Substitutions in a nanobody directed at a GIY-YIG domain

The surface covered by the nanobody centred on a β-strand of the target, a GIY-YIG domain-containing protein from the Bacteroidota/Chlorobiota group. The strand ran from aliphatic and aromatic residues into an acidic stretch, and nearby helices and loops completed the site. All structures and binding outcomes described here came from predictions of the interface, not from measurement.

Target sequence: MTKFFTYILFSAKHNKHYFGHTSNLQKRISDHNSGLSTFTKKYLPWELIYFEEFDSRAEAMKREKFFKSYLGYKWLKQNKII

Starting nanobody sequence: QLQLVESGGGLVQAGGSMRLSCAASGFIRYQLMGWHRQAPGKQRELVAKIQFDRIDYDDSVKGRFTISRDNTKNTVYLQMNSLKVEDTAVYYCAALGIVGNTLYEYWGQGTQVTVSS

Residues were numbered sequentially along each chain, not by an antibody scheme. Each round made one substitution in the incumbent, the best design so far, and was judged against it.

In round 1, p.Leu103Phe in CDR3 was expected to reduce affinity sharply. The leucine had rested against target Leu25 and Phe51, with its backbone hydrogen-bonded to target Gln26. The variant could not be placed reliably, perhaps because a rigid ring suited this hydrophobic patch less well than a branched chain.

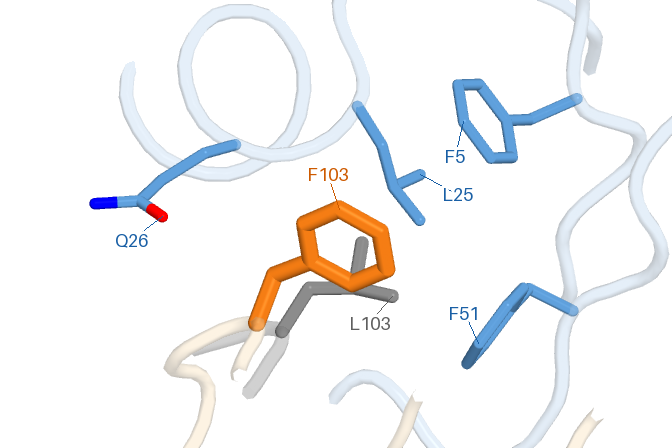
The p.Leu103Phe site, with the old side chain in gray, the new one in orange, and target Phe5, Leu25, Gln26 and Phe51 in blue. Only one of the repeated predictions is pictured each time, with dashes for its possible hydrogen bonds; some don't hold up in repeat predictions, and the text doesn't count them.

Round 2, p.Arg54Tyr in CDR2, made the nanobody far less likely to bind, by the model. The arginine had lain against target Glu52 and Phe54, forming a salt bridge with Glu52 and a hydrogen bond to the backbone of target Glu53. No dependable complex emerged with tyrosine, plausibly because it lacked the positive charge.

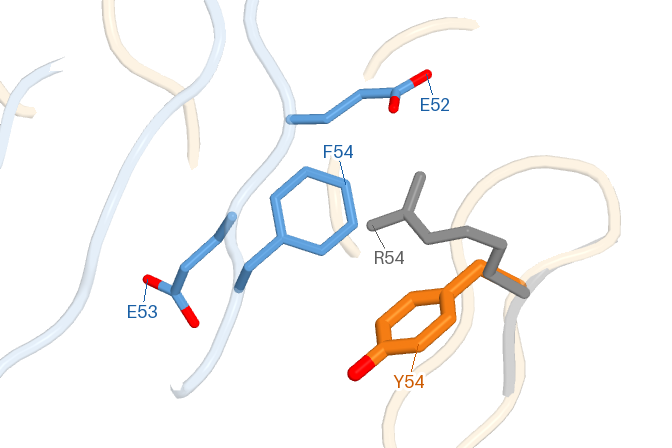
The p.Arg54Tyr variant laid onto the incumbent's pose, beside target Glu52, Glu53 and Phe54.

In round 3, p.Leu96Trp in CDR3 was expected to reduce affinity. Leucine had made a nonpolar contact with target Phe51. The much larger indole may have crowded that spot, although the variant's placement was too uncertain to show this.

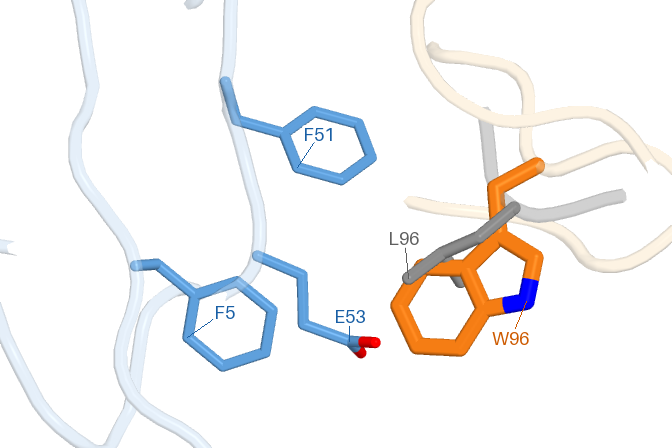
The p.Leu96Trp site with target Phe5, Phe51 and Glu53.

Round 4 introduced p.Gly97Leu in CDR3, and predicted affinity fell steeply. The glycine had only grazed target Phe51, and the variant had no well-defined binding mode. Direct contacts explained little, but the loop may have needed glycine's small size or backbone freedom.

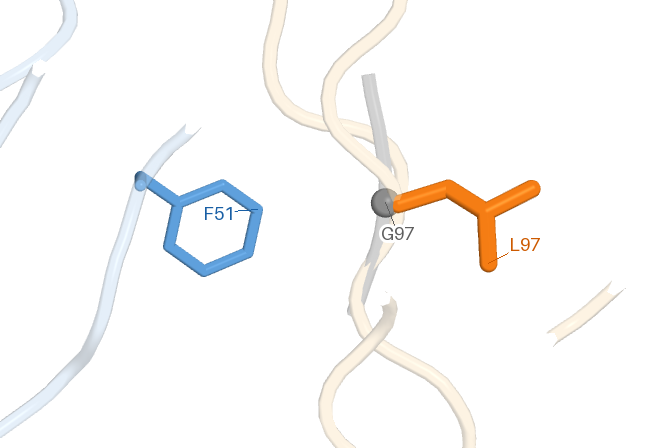
The p.Gly97Leu variant superimposed on the incumbent's pose, next to target Phe51.

With p.Gln51His in CDR2, round 5 left expected affinity about the same. Glutamine had hydrogen-bonded to the backbone of target Phe51 and touched target Glu52. Histidine gave up that bond but lay against target Tyr50, Phe51 and Glu52, while binder Tyr30 gained a hydrogen bond to the backbone of target Lys80. These changes appeared to cancel, and glutamine was retained.

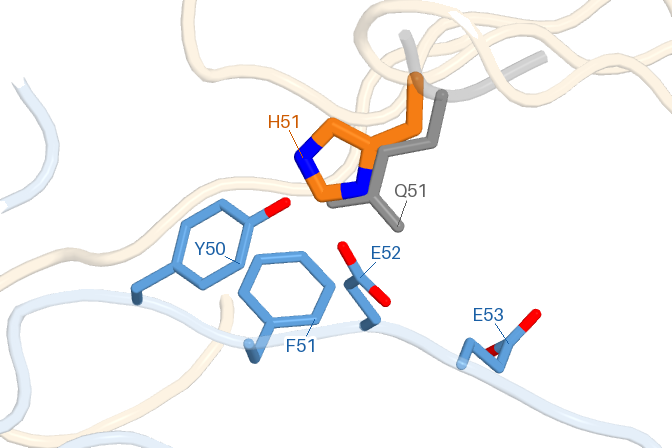
The p.Gln51His site with target Tyr50, Phe51, Glu52 and Glu53.

In round 6, p.Asn101Arg in CDR3 made binding less likely, by the model. The asparagine had hydrogen-bonded to the backbone of target Trp46 and Leu48 and touched target Ile29, while its own backbone bonded to target Gln26. Arginine yielded no trustworthy pose, and its long side chain probably could not reproduce the bonding geometry of a short amide.

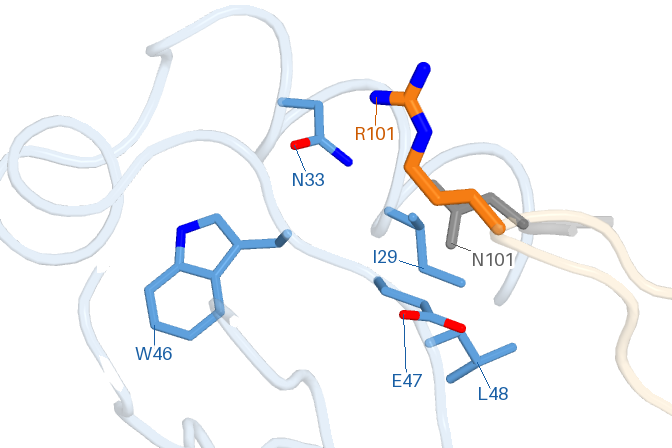
The p.Asn101Arg site with target Ile29, Asn33, Trp46, Glu47 and Leu48.

Round 7, p.Arg54Ser in CDR2, was expected to reduce affinity greatly, and the complex could not be modelled with confidence. Serine had neither the charge to pair with target Glu52 nor arginine's reach toward target Phe54. Since large and small neutral residues had both fared badly, the salt bridge seemed to outweigh any repulsion from nearby target Arg63.

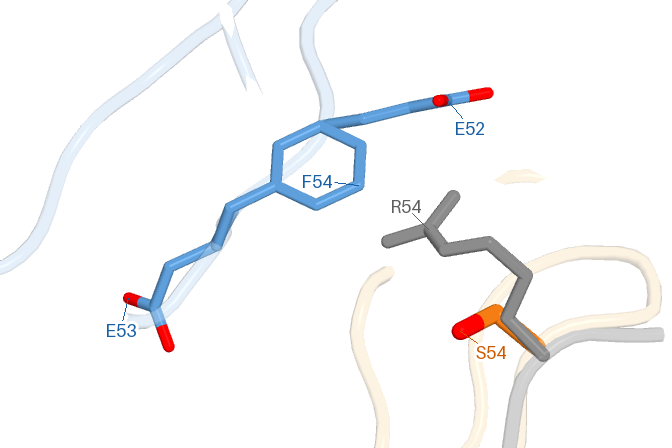
The p.Arg54Ser variant laid onto the incumbent's pose, beside target Glu52, Glu53 and Phe54.

In round 8, the model rated p.Gln51Arg in CDR2 far less likely to bind. Glutamine had sat close against the target strand at Phe51 and Glu52, whereas the variant found no convincing position. Given that histidine had been tolerated, arginine's length or charge was the likely problem, despite the acidic residues nearby.

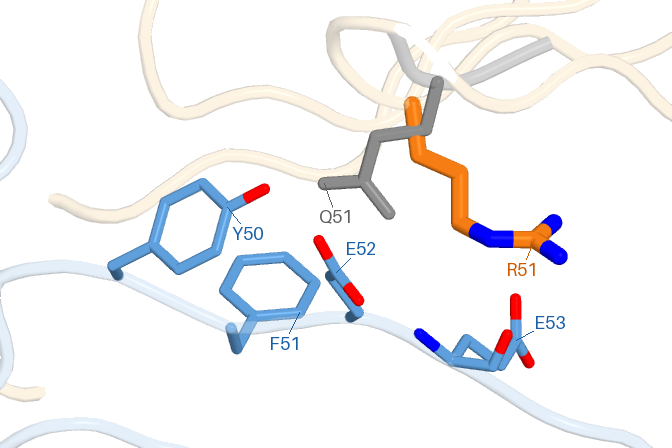
The p.Gln51Arg site with target Tyr50, Phe51, Glu52 and Glu53.

Round 9 tested p.Asn101Tyr in CDR3, which brought a large drop in expected affinity. The variant's contacts could not be assigned reliably. A bulky phenol presumably could not replace the amide's hydrogen bonds to the main chain of target Trp46 and Leu48.

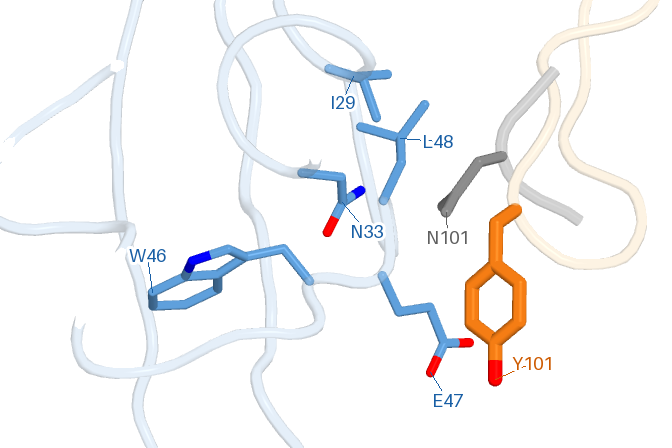
The p.Asn101Tyr site with target Ile29, Asn33, Trp46, Glu47 and Leu48.

In round 10, p.Arg29Leu in CDR1 left predicted affinity essentially unchanged. Arginine had hydrogen-bonded to target Asn79, while leucine made no lasting contact with the target. That bond therefore seemed to contribute little, as is common for polar contacts open to water. The starting design remained the incumbent.

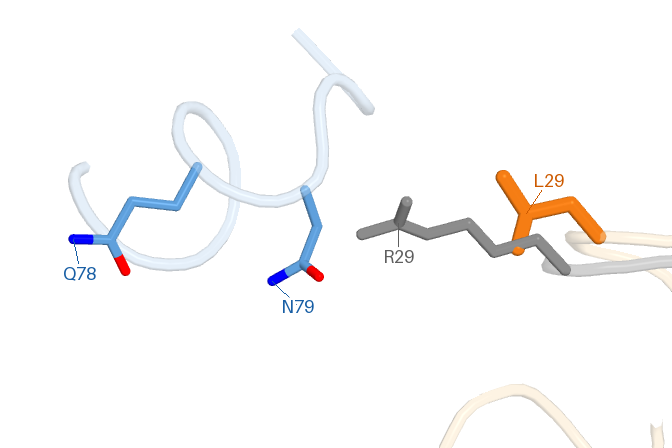
The p.Arg29Leu site with target Gln78 and Asn79.

Round 11, p.Leu96Lys in CDR3, was expected to enhance affinity and became the incumbent. Lysine preserved the leucine's contact with target Phe51 and added a salt bridge to target Glu53. Its hydrocarbon stem and charged tip apparently suited this boundary between aromatic and acidic surface, where tryptophan had offered bulk without charge.

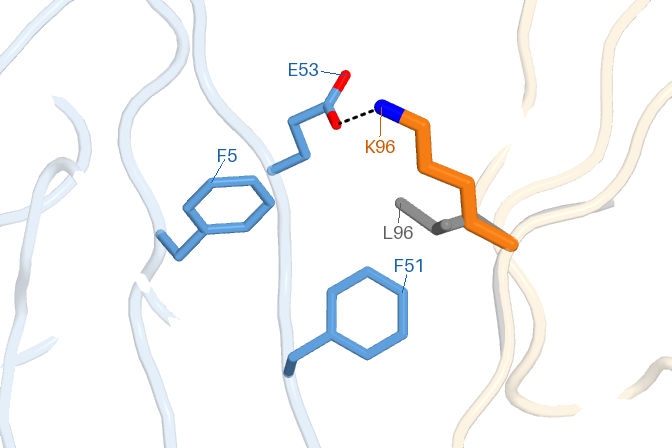
The p.Leu96Lys site with target Phe5, Phe51 and Glu53.

In round 12, p.Asn101Leu in CDR3 made the design much less likely to bind, by the model. Leucine kept the contact with target Ile29 and the backbone bond to target Gln26, but lost the hydrogen bonds to target Trp46 and Leu48 and a contact with target Glu47. Binder Tyr30 also came away from target Tyr50 and Ile81. Because leucine is close to asparagine in size, the result pointed to a need for the polar amide itself.

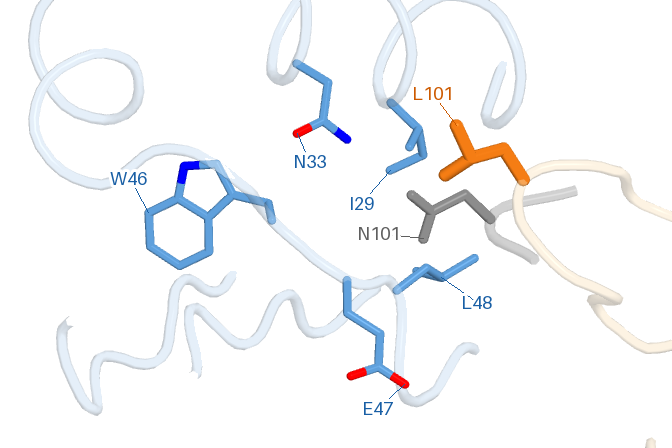
The p.Asn101Leu site with target Ile29, Asn33, Trp46, Glu47 and Leu48.

Round 13 introduced p.Asp56Lys in CDR2, which the model judged more likely to bind. The aspartate had no stable partner in the incumbent, and in the starting design it had lain near the like-charged target Asp55. Lysine formed a salt bridge with that residue, the probable source of the gain. Elsewhere, binder Tyr30 picked up a contact with target Ile49, and binder Gln51 lost its contact with target Glu52. The substitution was carried forward with p.Leu96Lys.

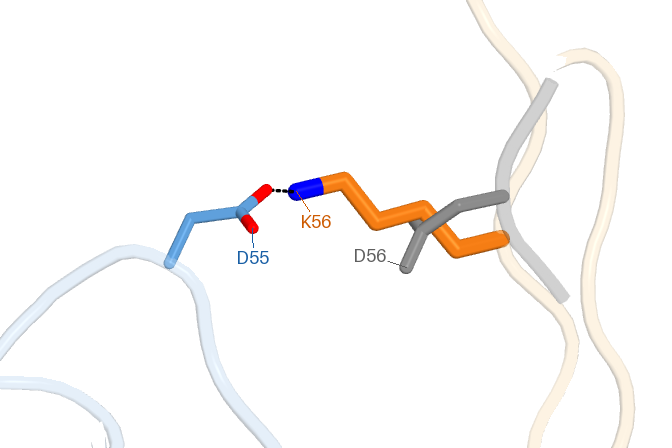
The p.Asp56Lys site with target Asp55.

In round 14, p.Phe52Ile in CDR2 was expected to enhance affinity and was kept. Phenylalanine had contacted target Tyr50, Asn79 and Ile81, and isoleucine exchanged the last of these for target Trp75. Neighbouring binder Asp53 also settled against Trp75 and hydrogen-bonded to it. Binder Tyr30 gained a bond to the backbone of target Asn79 but left target Ile49 and Tyr50, and binder Lys96 lost its packing against target Glu53 while keeping the salt bridge. The smaller side chain may have let CDR2 sit closer to the helix bearing target Trp75.

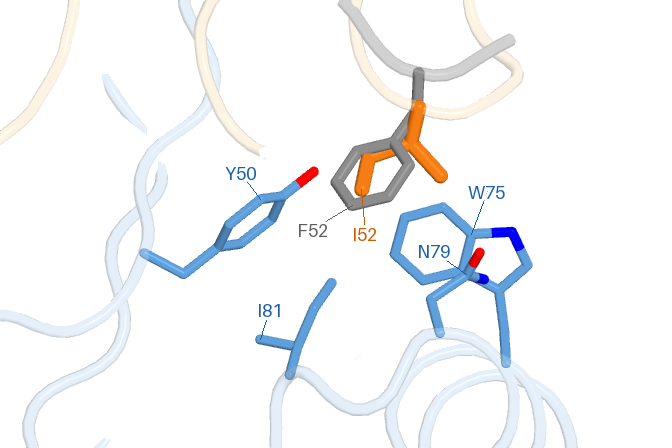
The p.Phe52Ile site with target Tyr50, Trp75, Asn79 and Ile81.

Round 15, p.Asp53Gly in CDR2, was expected to reduce affinity severely. Glycine retained neither the aspartate's hydrogen bond to target Trp75 nor its packing there. Binder Ile52 lost its contact with target Tyr50, binder Arg54 its packing against target Glu52, and binder Tyr30 its bond to target Asn79. A backbone bond regained between binder Leu103 and target Gln26 did not compensate. The spread of losses suggested that the aspartate also helped to position the loop.

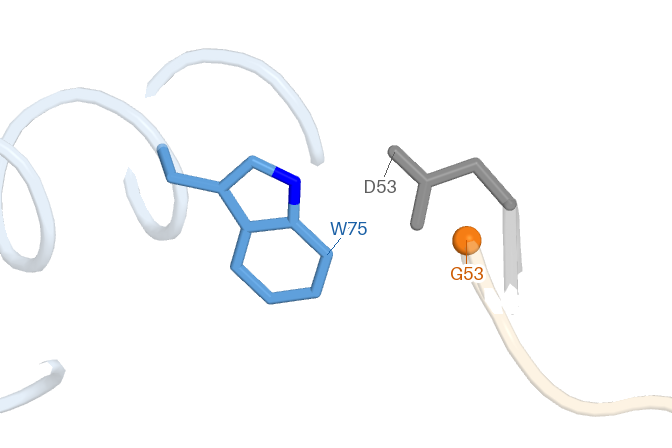
The p.Asp53Gly site with target Trp75.

In round 16, p.Ile52Asn in CDR2 lowered the modelled likelihood of binding. Asparagine still touched target Trp75, but replaced isoleucine's packing against target Tyr50 and Asn79 with a hydrogen bond to Tyr50, and binder Asp53 lost its hold on Trp75. Contacts returned between binder Tyr30, Lys96 and Asn101 and target Tyr50, Glu53 and Gln26, respectively, without making up the difference. This aromatic patch seemed to prefer a nonpolar partner.

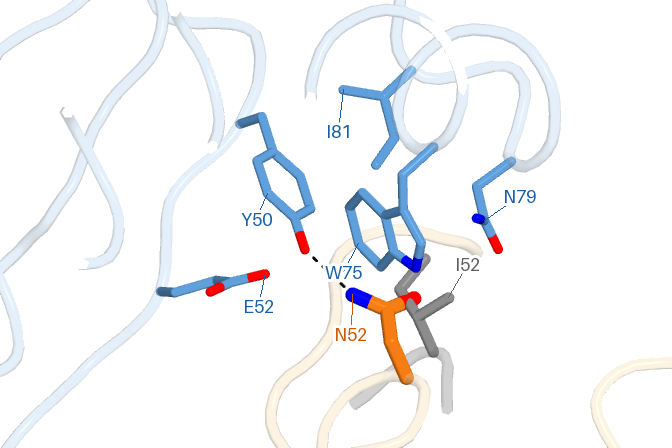
The p.Ile52Asn site with target Tyr50, Glu52, Trp75, Asn79 and Ile81.

Round 17 tested p.Asn101His in CDR3, which was expected to reduce affinity. Histidine lay against target Glu47, without the asparagine's contact with target Ile29 or its bonds to the backbone of target Trp46 and Leu48. Binder Thr102 also parted from target Gln26. Even a polar ring able to donate and accept hydrogen bonds apparently could not match the amide's geometry.

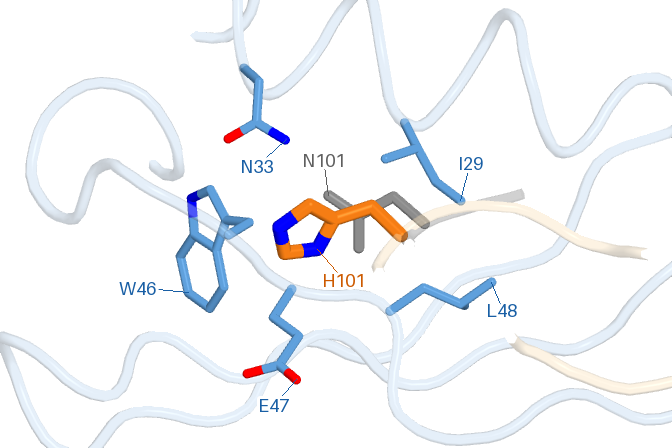
The p.Asn101His site with target Ile29, Asn33, Trp46, Glu47 and Leu48.

In round 18, p.Leu103Tyr in CDR3 left the nanobody less likely to bind, by the model. Like leucine, tyrosine contacted target Phe5, Leu25 and Phe51. It added a backbone bond to target Gln26, and binder Gln51 reached target Tyr50. However, binder Leu32 and Lys96 both lost contact with target Phe51, as did binder Asn101 with target Ile29. The ring seemed to fit at its neighbours' expense, although the contacts did not explain why phenylalanine had cost more in the starting design.

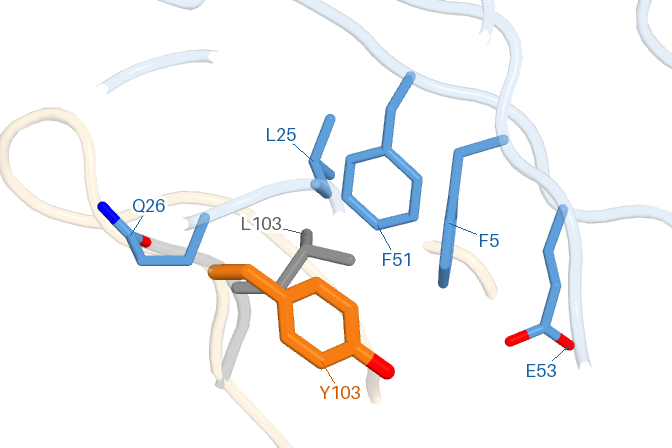
The p.Leu103Tyr site with target Phe5, Leu25, Gln26, Phe51 and Glu53.

The best design of the series was the incumbent from round 14, p.Phe52Ile + p.Asp56Lys + p.Leu96Lys. By the model, it was far more likely to bind than the starting nanobody, and its interface was predicted with confidence.

Final nanobody sequence: QLQLVESGGGLVQAGGSMRLSCAASGFIRYQLMGWHRQAPGKQRELVAKIQIDRIKYDDSVKGRFTISRDNTKNTVYLQMNSLKVEDTAVYYCAAKGIVGNTLYEYWGQGTQVTVSS

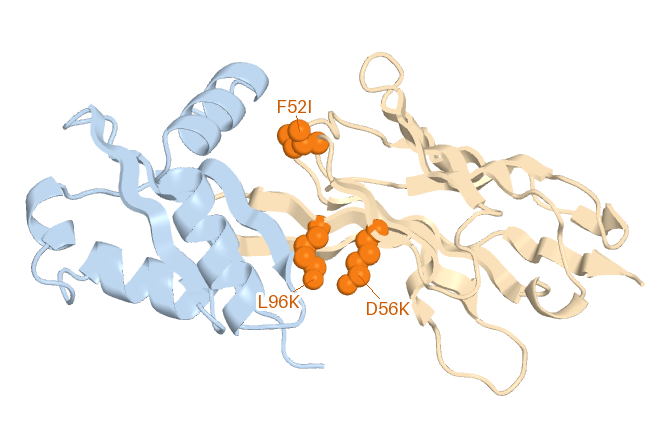
The whole final complex, with the target in pale blue, the nanobody in pale orange and the side chains that differ from the start as orange spheres.

Overall, the predictions favored aliphatic side chains on the target's hydrophobic surface and positive charges along its acidic stretch. Binder Ile52 met target Tyr50 and Trp75, supported by binder Asp53, and binder Leu103 met target Phe5, Leu25 and Phe51. Binder Ile98 covered target Leu48 to Phe51 but, like binder Tyr30 and Leu32, was never varied. Binder Arg54, Lys96 and Lys56 paired with target Glu52, Glu53 and Asp55, respectively. The short amide of binder Asn101, bonded to the target backbone, outranked every replacement tried.

The predictions tolerated histidine at binder position 51 and leucine at 29. They disfavored aromatic rings at binder positions 96 and 103, a neutral residue at 54, arginine at 51, glycine at 53 and added bulk at Gly97. At binder position 52, they favored a compact nonpolar side chain over either an aromatic or a polar one.